# Nanobody design against ribonuclease VapC

The target was ribonuclease VapC from Alphaproteobacteria.

Target sequence: MRFLVDTNVISEIRKRERADPNVIRWVSQTPAEDIGTSVLVLAEIRRGIELKRRNDPLQAKSLDRWFSQMRARLADRVIPIDETTAETLAILGIPNPLPLIDSLLAATAKVHGLTLVTRNITDIAATGVSLLDPFAAS

Starting nanobody, numbered sequentially along the chain: QVQLQESGGGLVQAGGSLRLSCAASGNILKDDSMGWYRQAPGKEREFVAAILFLANELYADSVKGRFTISRDNAKNTVYLQMNSLKPEDTAVYYCASLSYDYWGQGTQVTVSS

Predicted starting complex, target first:
């Protein structure tokens, strides 16, 4: 496992033909065993599906199926938040605090020696965490 | 190392169907992004279909609605179901793992009118 992907990257991959071609190229050329995510990303996706269910239950059911398949493929590459990550998060907020989700993802990547795959390079760059923007042309 | 072996090609009449298989020897196809490409004589190799990590299927416009890519991880095999075949589908069909740059030897598909 080399890469920690954020919610925006996973959501983009779901768009199929409408997805950014740079993101599709990156995922197609990256071994599946190298790609993982955080429990926070799963929580964000689930929350989005539950909000959708209130207004469009047919689309929410389609998203349920997609989420179940995606989760199964990531079963052993989903990183929980532990005490070490929480300590690392606190340090990353000094002197330049980050939004909580970005801080937790950066801390997770740092603790596990991973590259954080995100389009939000500018905000996270100062942490010194290894970053990759899959939306950028390569 | 993985070797990819295509099978299921042959001669078929227009409107017919074939199912291509891509079997891997070794241990690498599980959940990896896999693709089918084809090359007709005198033409460049072109994209046909892909199944991506996270189960996204992509199709070239020329085959959309007629071809279906699928995967059986238990058999370490990727399939291309080709329906409503046309003479223009005549080509050597290649299976590929783009993440590892592995390619099969190809299987000939010939569609007669």
């Amino acid at each position: 496992m080399r890469f920690l992907v954020d919610t925006n990257v996973i959501s983009e991959i779901r768009k199929r033909e409408r997805a950014d071609p740079n993101v599709i190229r990156w995922v197609s050329q990256t071994p599946a065993e190298d790609i993982g995510t955080s429990v926070l990303v799963l929580a964000e996706i689930r929350r989005g599906i539950e909000l959708k269910r209130r207004n469009d239950p047919l689309q929410a059911k389609s998203l349920d199926r997609w989420f179940s398949q995606m989760r199964a493929r990531l079963a052993d590459r989903v990183i929980p938040i532990d005490e070490t990550t929480a300590e690392t998060l606190a340090i990353l907020g000094i002197p330049n605090p980050l939004p909580l989700i970005d801080s937790l993802l950066a801390a997770t990547a740092k603790v596990h020696g991973l590259t954080l795959v995100t389009r939000n390079i500018t905000d996270i760059a100062a942490t010194g965490v290894s970053l990759l923007d899959p939306f950028a042309a390569s | 190392q993985v070797q990819l072996q295509e099978s299921g090609g042959g001669l078929v009449q227009a409107g017919g169907s074939l199912r291509l298989s891509c079997a891997a020897s070794g241990n690498i196809l599980k959940d990896d992004s896999m693709g089918w490409y084809r090359q007709a004589p005198g033409k460049e190799r072109e994209f046909v279909a892909a199944i991506l990590f996270l189960a996204n299927e992509l199709y070239a416009d020329s085959v959309k609605g007629r071809f279906t890519i699928s995967r059986d991880n238990a058999k370490n095999t990727v399939y291309l179901q080709m329906n409503s075949l046309k003479p223009e589908d005549t080509a050597v069909y290649y299976c590929a793992s783009l993440s590892y740059d592995y390619w099969g030897q190809g299987t000939q598909v010939t569609v007669s009118s």

All structures and binding outcomes here were predicted by computation, and none was checked by experiment.

Step 1. Let's talk about F53L/S99R. The pair greatly reduced predicted binding and left no reliable model of the complex. In the starting nanobody, Phe53 of CDR2 lay against target Val27, Ala32, Ile35, Arg73 and Leu74. Ser99 of CDR3 made a main-chain hydrogen bond with target Ser28 and touched Gln29, Thr30 and Pro31. Leucine may have underfilled the largely nonpolar patch, or arginine may have crowded the target loop, but the effects could not be separated. Both edits were dropped.

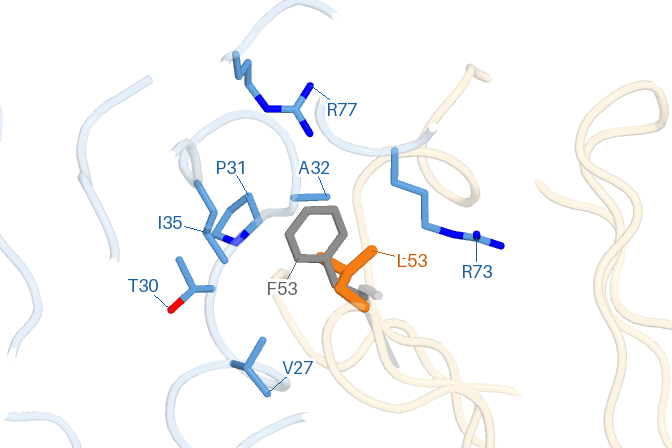
F53L overlaid on the earlier pose near target Val27, Ala32, Ile35 and Arg73, with the old side chain gray, the new one orange and target residues blue. Only one of the repeated predictions is pictured each time, with dashes for its possible hydrogen bonds; some don't hold up in repeat predictions, and the text doesn't count them.

Step 2. Per the model, D31G/E57T probably impaired recognition of the target severely, and neither edit was kept. Binder Asp31 in CDR1 had formed a salt bridge with target Arg73, whereas Glu57 in CDR2 had only grazed target Arg16. The variant could not be placed with confidence. Glycine removes the charge and loosens the backbone, which made D31G the likelier cause, though it was not tested alone.

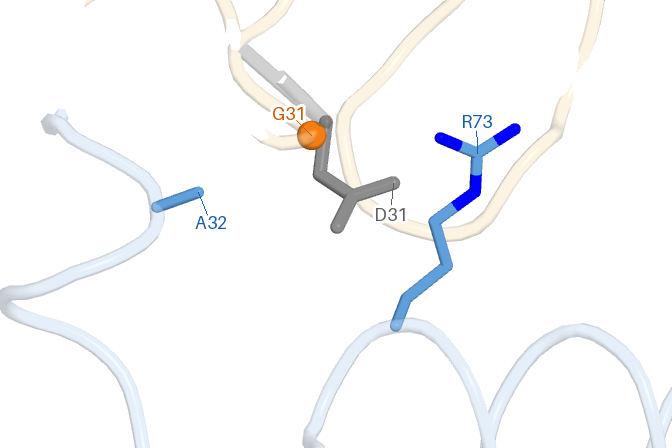
D31G beside target Ala32 and Arg73.

Step 3. The outcome of L54Y was a large predicted loss of binding, with no dependable pose, so the starting design stayed. Binder Leu54 in CDR2 had nestled against target Ile13, Met70 and Leu74. That greasy surface suits an aliphatic side chain, and tyrosine's rigid ring and polar hydroxyl probably did not fit.

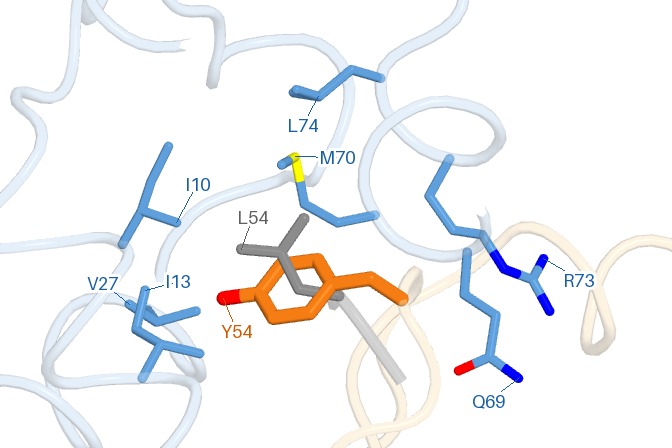
L54Y among target Ile10, Ile13, Met70 and Leu74.

Step 4. Let's talk about L52P. It sharply weakened predicted binding and was discarded. Binder Leu52 in CDR2 had rested on target Ile24 and Ser28, and the proline variant had no trustworthy position on the target. Proline has less reach and restricts the backbone, so it may also have bent the loop carrying binder Phe53 and Leu54.

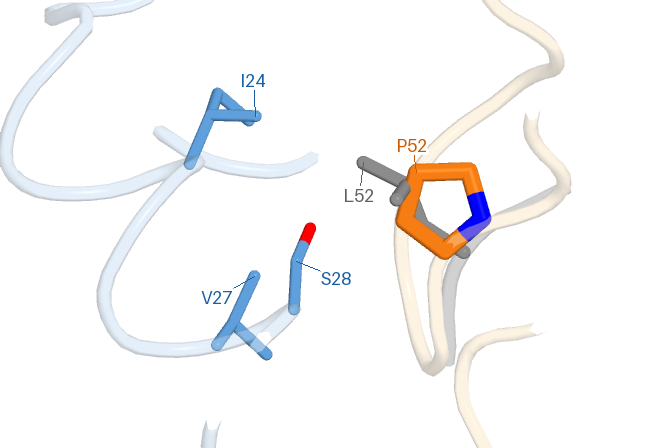
L52P near target Ile24, Val27 and Ser28.

Step 5. Per the model, L98H probably did great harm to recognition of the target, and it was not kept. Binder Leu98 in CDR3 had only brushed target Ser28 and Gln29, yet the variant gave no credible complex. Such light contacts did not explain the result. Leucine may have helped to shape CDR3.

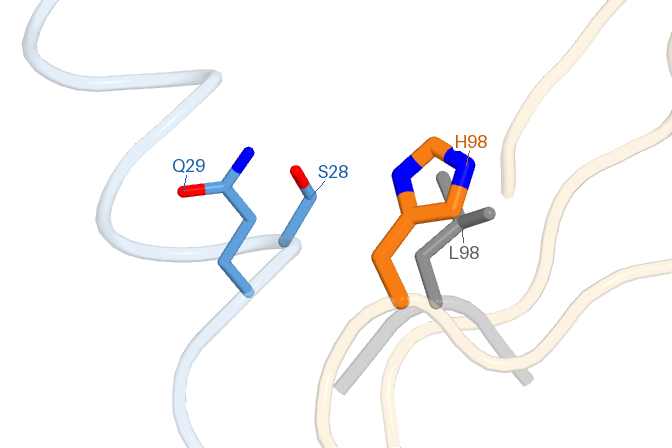
L98H beside target Ser28 and Gln29.

Step 6. The outcome of N56V/S99T was a large predicted gain in binding, and this became the best design so far. In CDR2, Asn56 had touched target Ile13 and hydrogen-bonded to its backbone. Val56 gave up that bond but lay against both Ile13 and Arg16. In CDR3, Thr99 kept the main-chain bond with target Ser28 and added another hydrogen bond to that residue's backbone. It stayed on target Pro31 while leaving Gln29 and Thr30.

Nearby, the backbones of binder Leu54 and Tyr59 gained hydrogen bonds to target Trp66 and Glu17, respectively, and binder Ala55 met target Gln69. Both new side chains are beta-branched and may have steadied their loops, but neither could be credited alone.

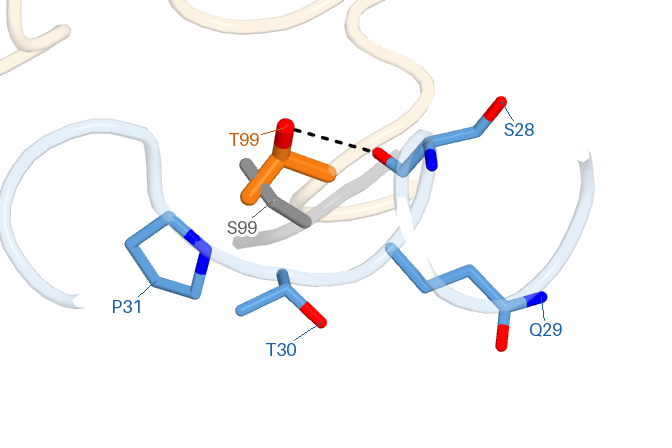
S99T alongside target Ser28, Gln29, Thr30 and Pro31.

Step 7. Let's talk about A55D. It improved predicted binding and was carried forward with N56V/S99T. Binder Ala55 in CDR2 had touched target Gln69 and Arg73. Asp55 left Gln69 but stayed against Arg73 and formed a salt bridge with it. Binder Glu57 gained a backbone hydrogen bond to target Arg16, while binder Leu54 lost its bond to Trp66. Placing a negative charge beside the arginine probably outweighed these losses.

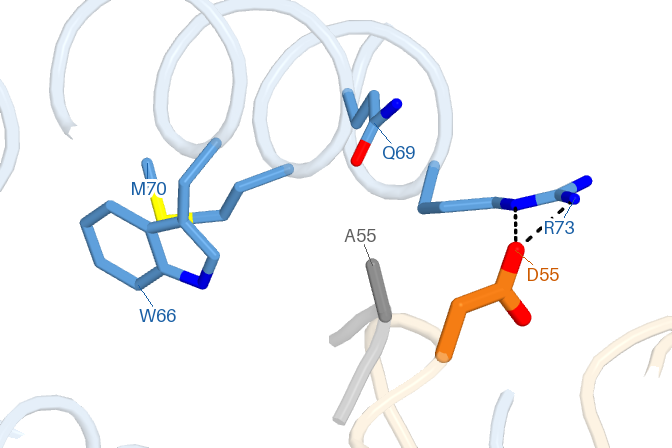
A55D near target Trp66, Gln69, Met70 and Arg73.

Step 8. Per the model, F53L/Y59W probably impaired recognition relative to the best design so far, and the pair was set aside. Binder Leu53 still touched target Val27, Ala32 and Ile35 but, unlike phenylalanine, missed Leu74. Further along CDR2, Trp59 lost the backbone hydrogen bond that Tyr59 had made to target Glu17 and only skimmed Arg16. Binder Leu54 also came away from target Ile13. A less well filled patch or a displaced backbone could each have been responsible.

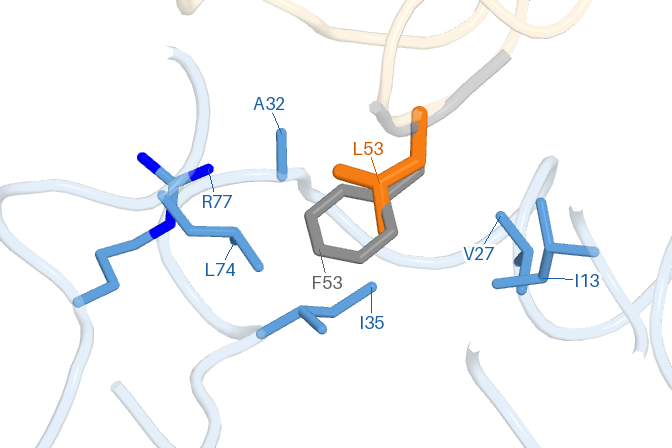
F53L among target Val27, Ala32, Ile35 and Leu74.

Step 9. The outcome of L58I was no real change in predicted binding, so leucine stayed. Like Leu58, Ile58 in the binder's CDR2 lay against target Arg16 and Glu17, and it also reached Ile24. The extra contact brought no clear benefit, suggesting that either aliphatic shape covered this spot adequately.

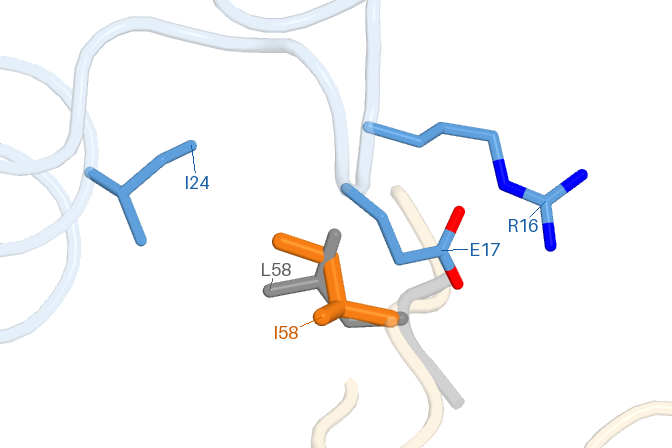
L58I near target Arg16, Glu17 and Ile24.

Step 10. Let's talk about E57T. It left predicted binding about the same and was not adopted. Binder Thr57 kept the backbone hydrogen bond to target Arg16 and added a further bond to that residue, while binder Leu54 lost contact with target Ile13. The glutamate's charge therefore seemed dispensable. This also pointed toward D31G as the trouble in step 2, although the parent designs differed.

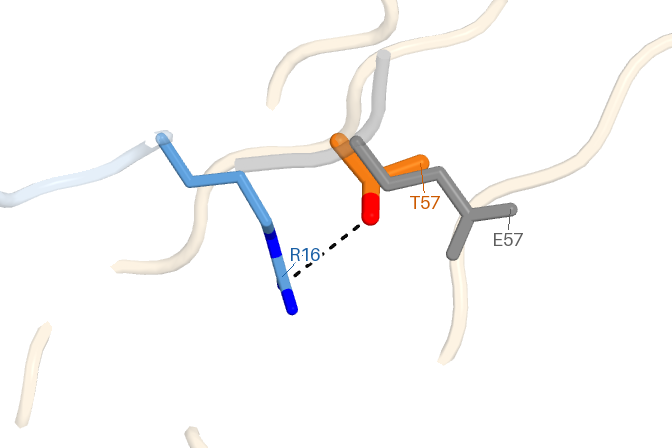
E57T beside target Arg16.

Step 11. Per the model, L52D probably weakened recognition of the target drastically, and it was dropped. Binder Leu52 had leaned on target Ile24, and with aspartate no convincing pose emerged. A carboxylate is costly to shield from water against a hydrocarbon side chain. Together with the proline result, this suggested that the position needed a nonpolar residue with enough reach.

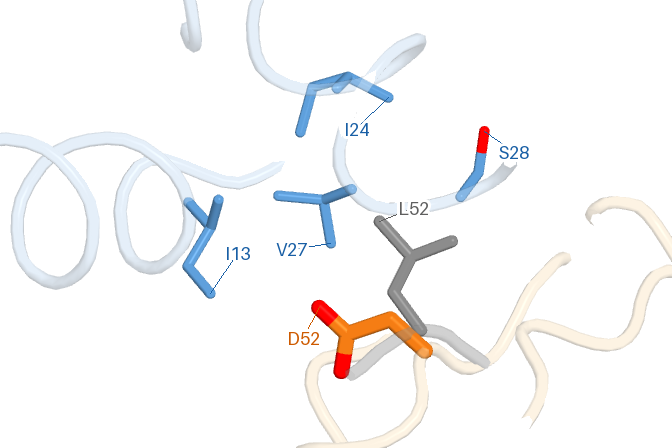
L52D overlaid on the earlier pose near target Ile13, Ile24, Val27 and Ser28.

Step 12. The outcome of F53W/V56N was a large predicted loss of binding, leaving the best design so far in place. Binder Trp53 kept the phenylalanine's contacts and extended to target Val5 and Ile10, and binder Leu58 picked up target Ile24. However, the restored Asn56 touched only target Ile13, losing Arg16, and did not recover its original hydrogen bond. Binder Leu54 lost Ile13, and Glu57 lost its backbone bond to Arg16. The larger ring may have pushed CDR2 out of place, or the valine may have been needed to seat it.

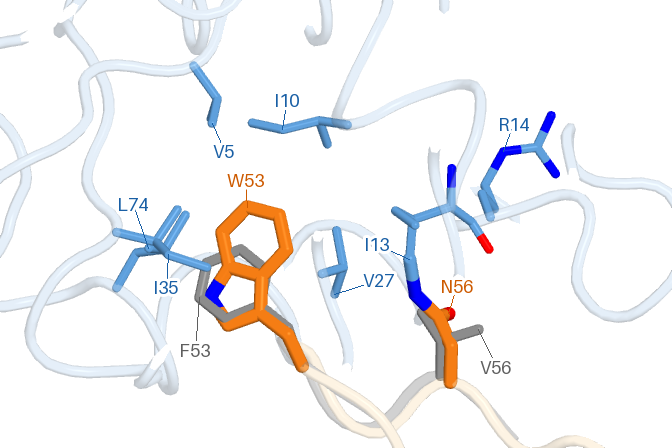
F53W/V56N with target Val5, Ile10, Ile13, Val27, Ile35 and Leu74.

Step 13. Let's talk about S33D. It badly hurt predicted binding and was not retained. Binder Ser33 in CDR1 had sat against target Ser28, and the variant could not be reliably positioned. Aspartate probably brought too much bulk and an unpaired charge to a close approach between small residues.

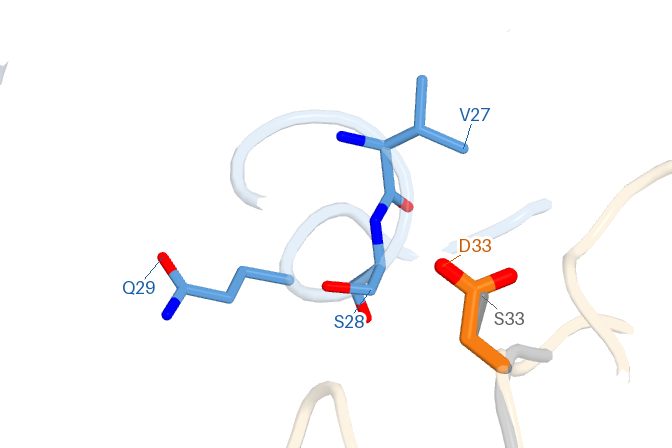
S33D overlaid on the earlier pose near target Val27, Ser28 and Gln29.

Step 14. Per the model, Y59V probably left recognition of the target intact, and tyrosine was kept. Binder Val59 made the same backbone hydrogen bond to target Glu17. The ring thus appeared unnecessary as long as the main chain stayed in place, which it may not have done in the tryptophan variant of step 8.

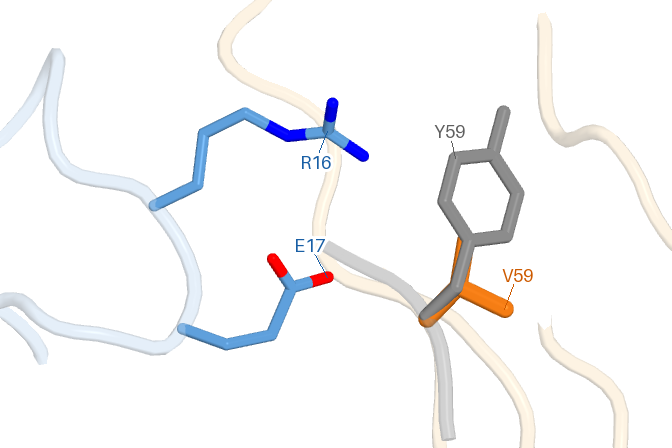
Y59V near target Arg16 and Glu17.

Step 15. The outcome of L98Y was a steep fall in predicted binding, and the edit was discarded. Binder Tyr98 touched target Ser28 as leucine had, but neighboring Thr99 lost its main-chain bond with Ser28, and binder Leu54 slipped off target Ile13. As histidine had also fared poorly here, a polar aromatic ring may have disturbed how CDR3 met the target.

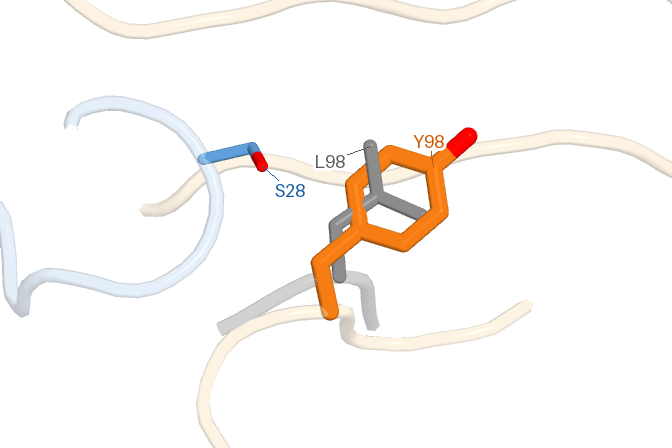
L98Y beside target Ser28.

Step 16. Let's talk about L52I. It strengthened predicted binding and was adopted. Binder Ile52 kept the contact with target Ile24, and adjacent Phe53 gained one with target Ile13. Unlike proline or aspartate, isoleucine preserved leucine's size and nonpolar character, and its branching near the backbone may have settled the loop more favorably.

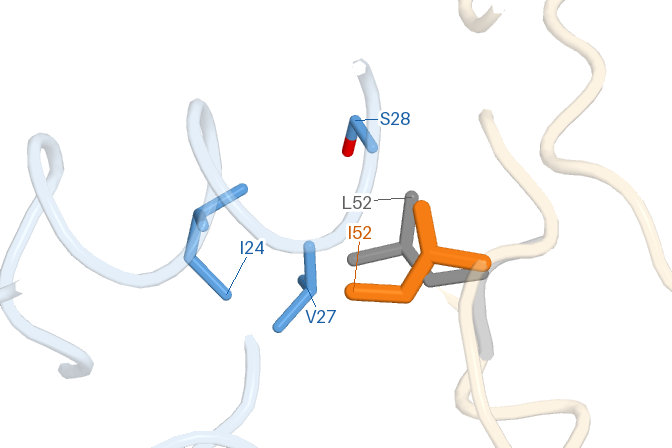
L52I near target Ile24, Val27 and Ser28.

The best design overall carried L52I/A55D/N56V/S99T. It had a confidently modelled interface and was predicted to bind far better than the starting nanobody.

Final sequence: QVQLQESGGGLVQAGGSLRLSCAASGNILKDDSMGWYRQAPGKEREFVAAIIFLDVELYADSVKGRFTISRDNAKNTVYLQMNSLKPEDTAVYYCASLTYDYWGQGTQVTVSS

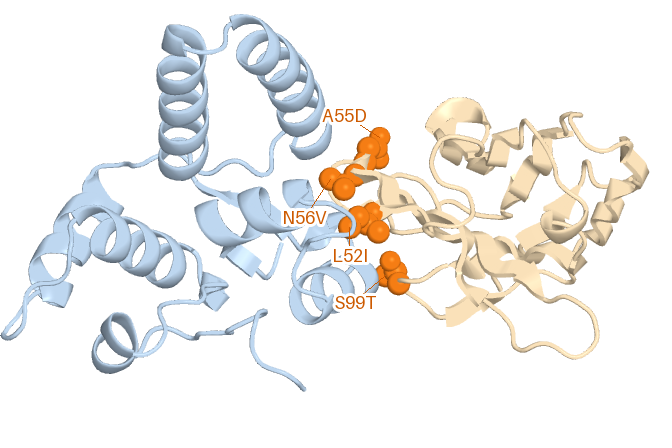
The whole final complex, with the target pale blue, the binder pale orange and side chains that differ from the start as orange spheres.

The predictions favored a closely fitted nonpolar CDR2 against the target's helices. Binder Ile52 covered target Ile24, Phe53 met Ile13, Val27 and Ile35, Leu54 met Ile10, Ile13, Met70 and Leu74, and Val56 lay on Ile13 and Arg16. Around this core, the models favored acidic residues at binder positions 31 and 55, both paired with target Arg73. They also favored a small residue at 33, leucine at 98 and threonine at 99 around target Ser28, although Thr99 was only introduced together with Val56. Binder positions 57 to 59 tolerated some variation while following target Arg16 and Glu17, with 57 and 59 bonding through their backbones. Binder Asp32, Lys64 and Tyr100 contacted target Ala32, Glu17 and Pro31, respectively, but were never varied.

The predictions argued against proline or aspartate at binder position 52, aspartate at 33, tyrosine at 54, and histidine or tyrosine at 98. Glycine at 31, leucine or tryptophan at 53, a return to asparagine at 56, tryptophan at 59 and arginine at 99 were also suspect, though each was tried only in a pair. Overall, the models favored well-fitted nonpolar side chains, acidic partners for target Arg73 and preserved backbone hydrogen bonds over added bulk.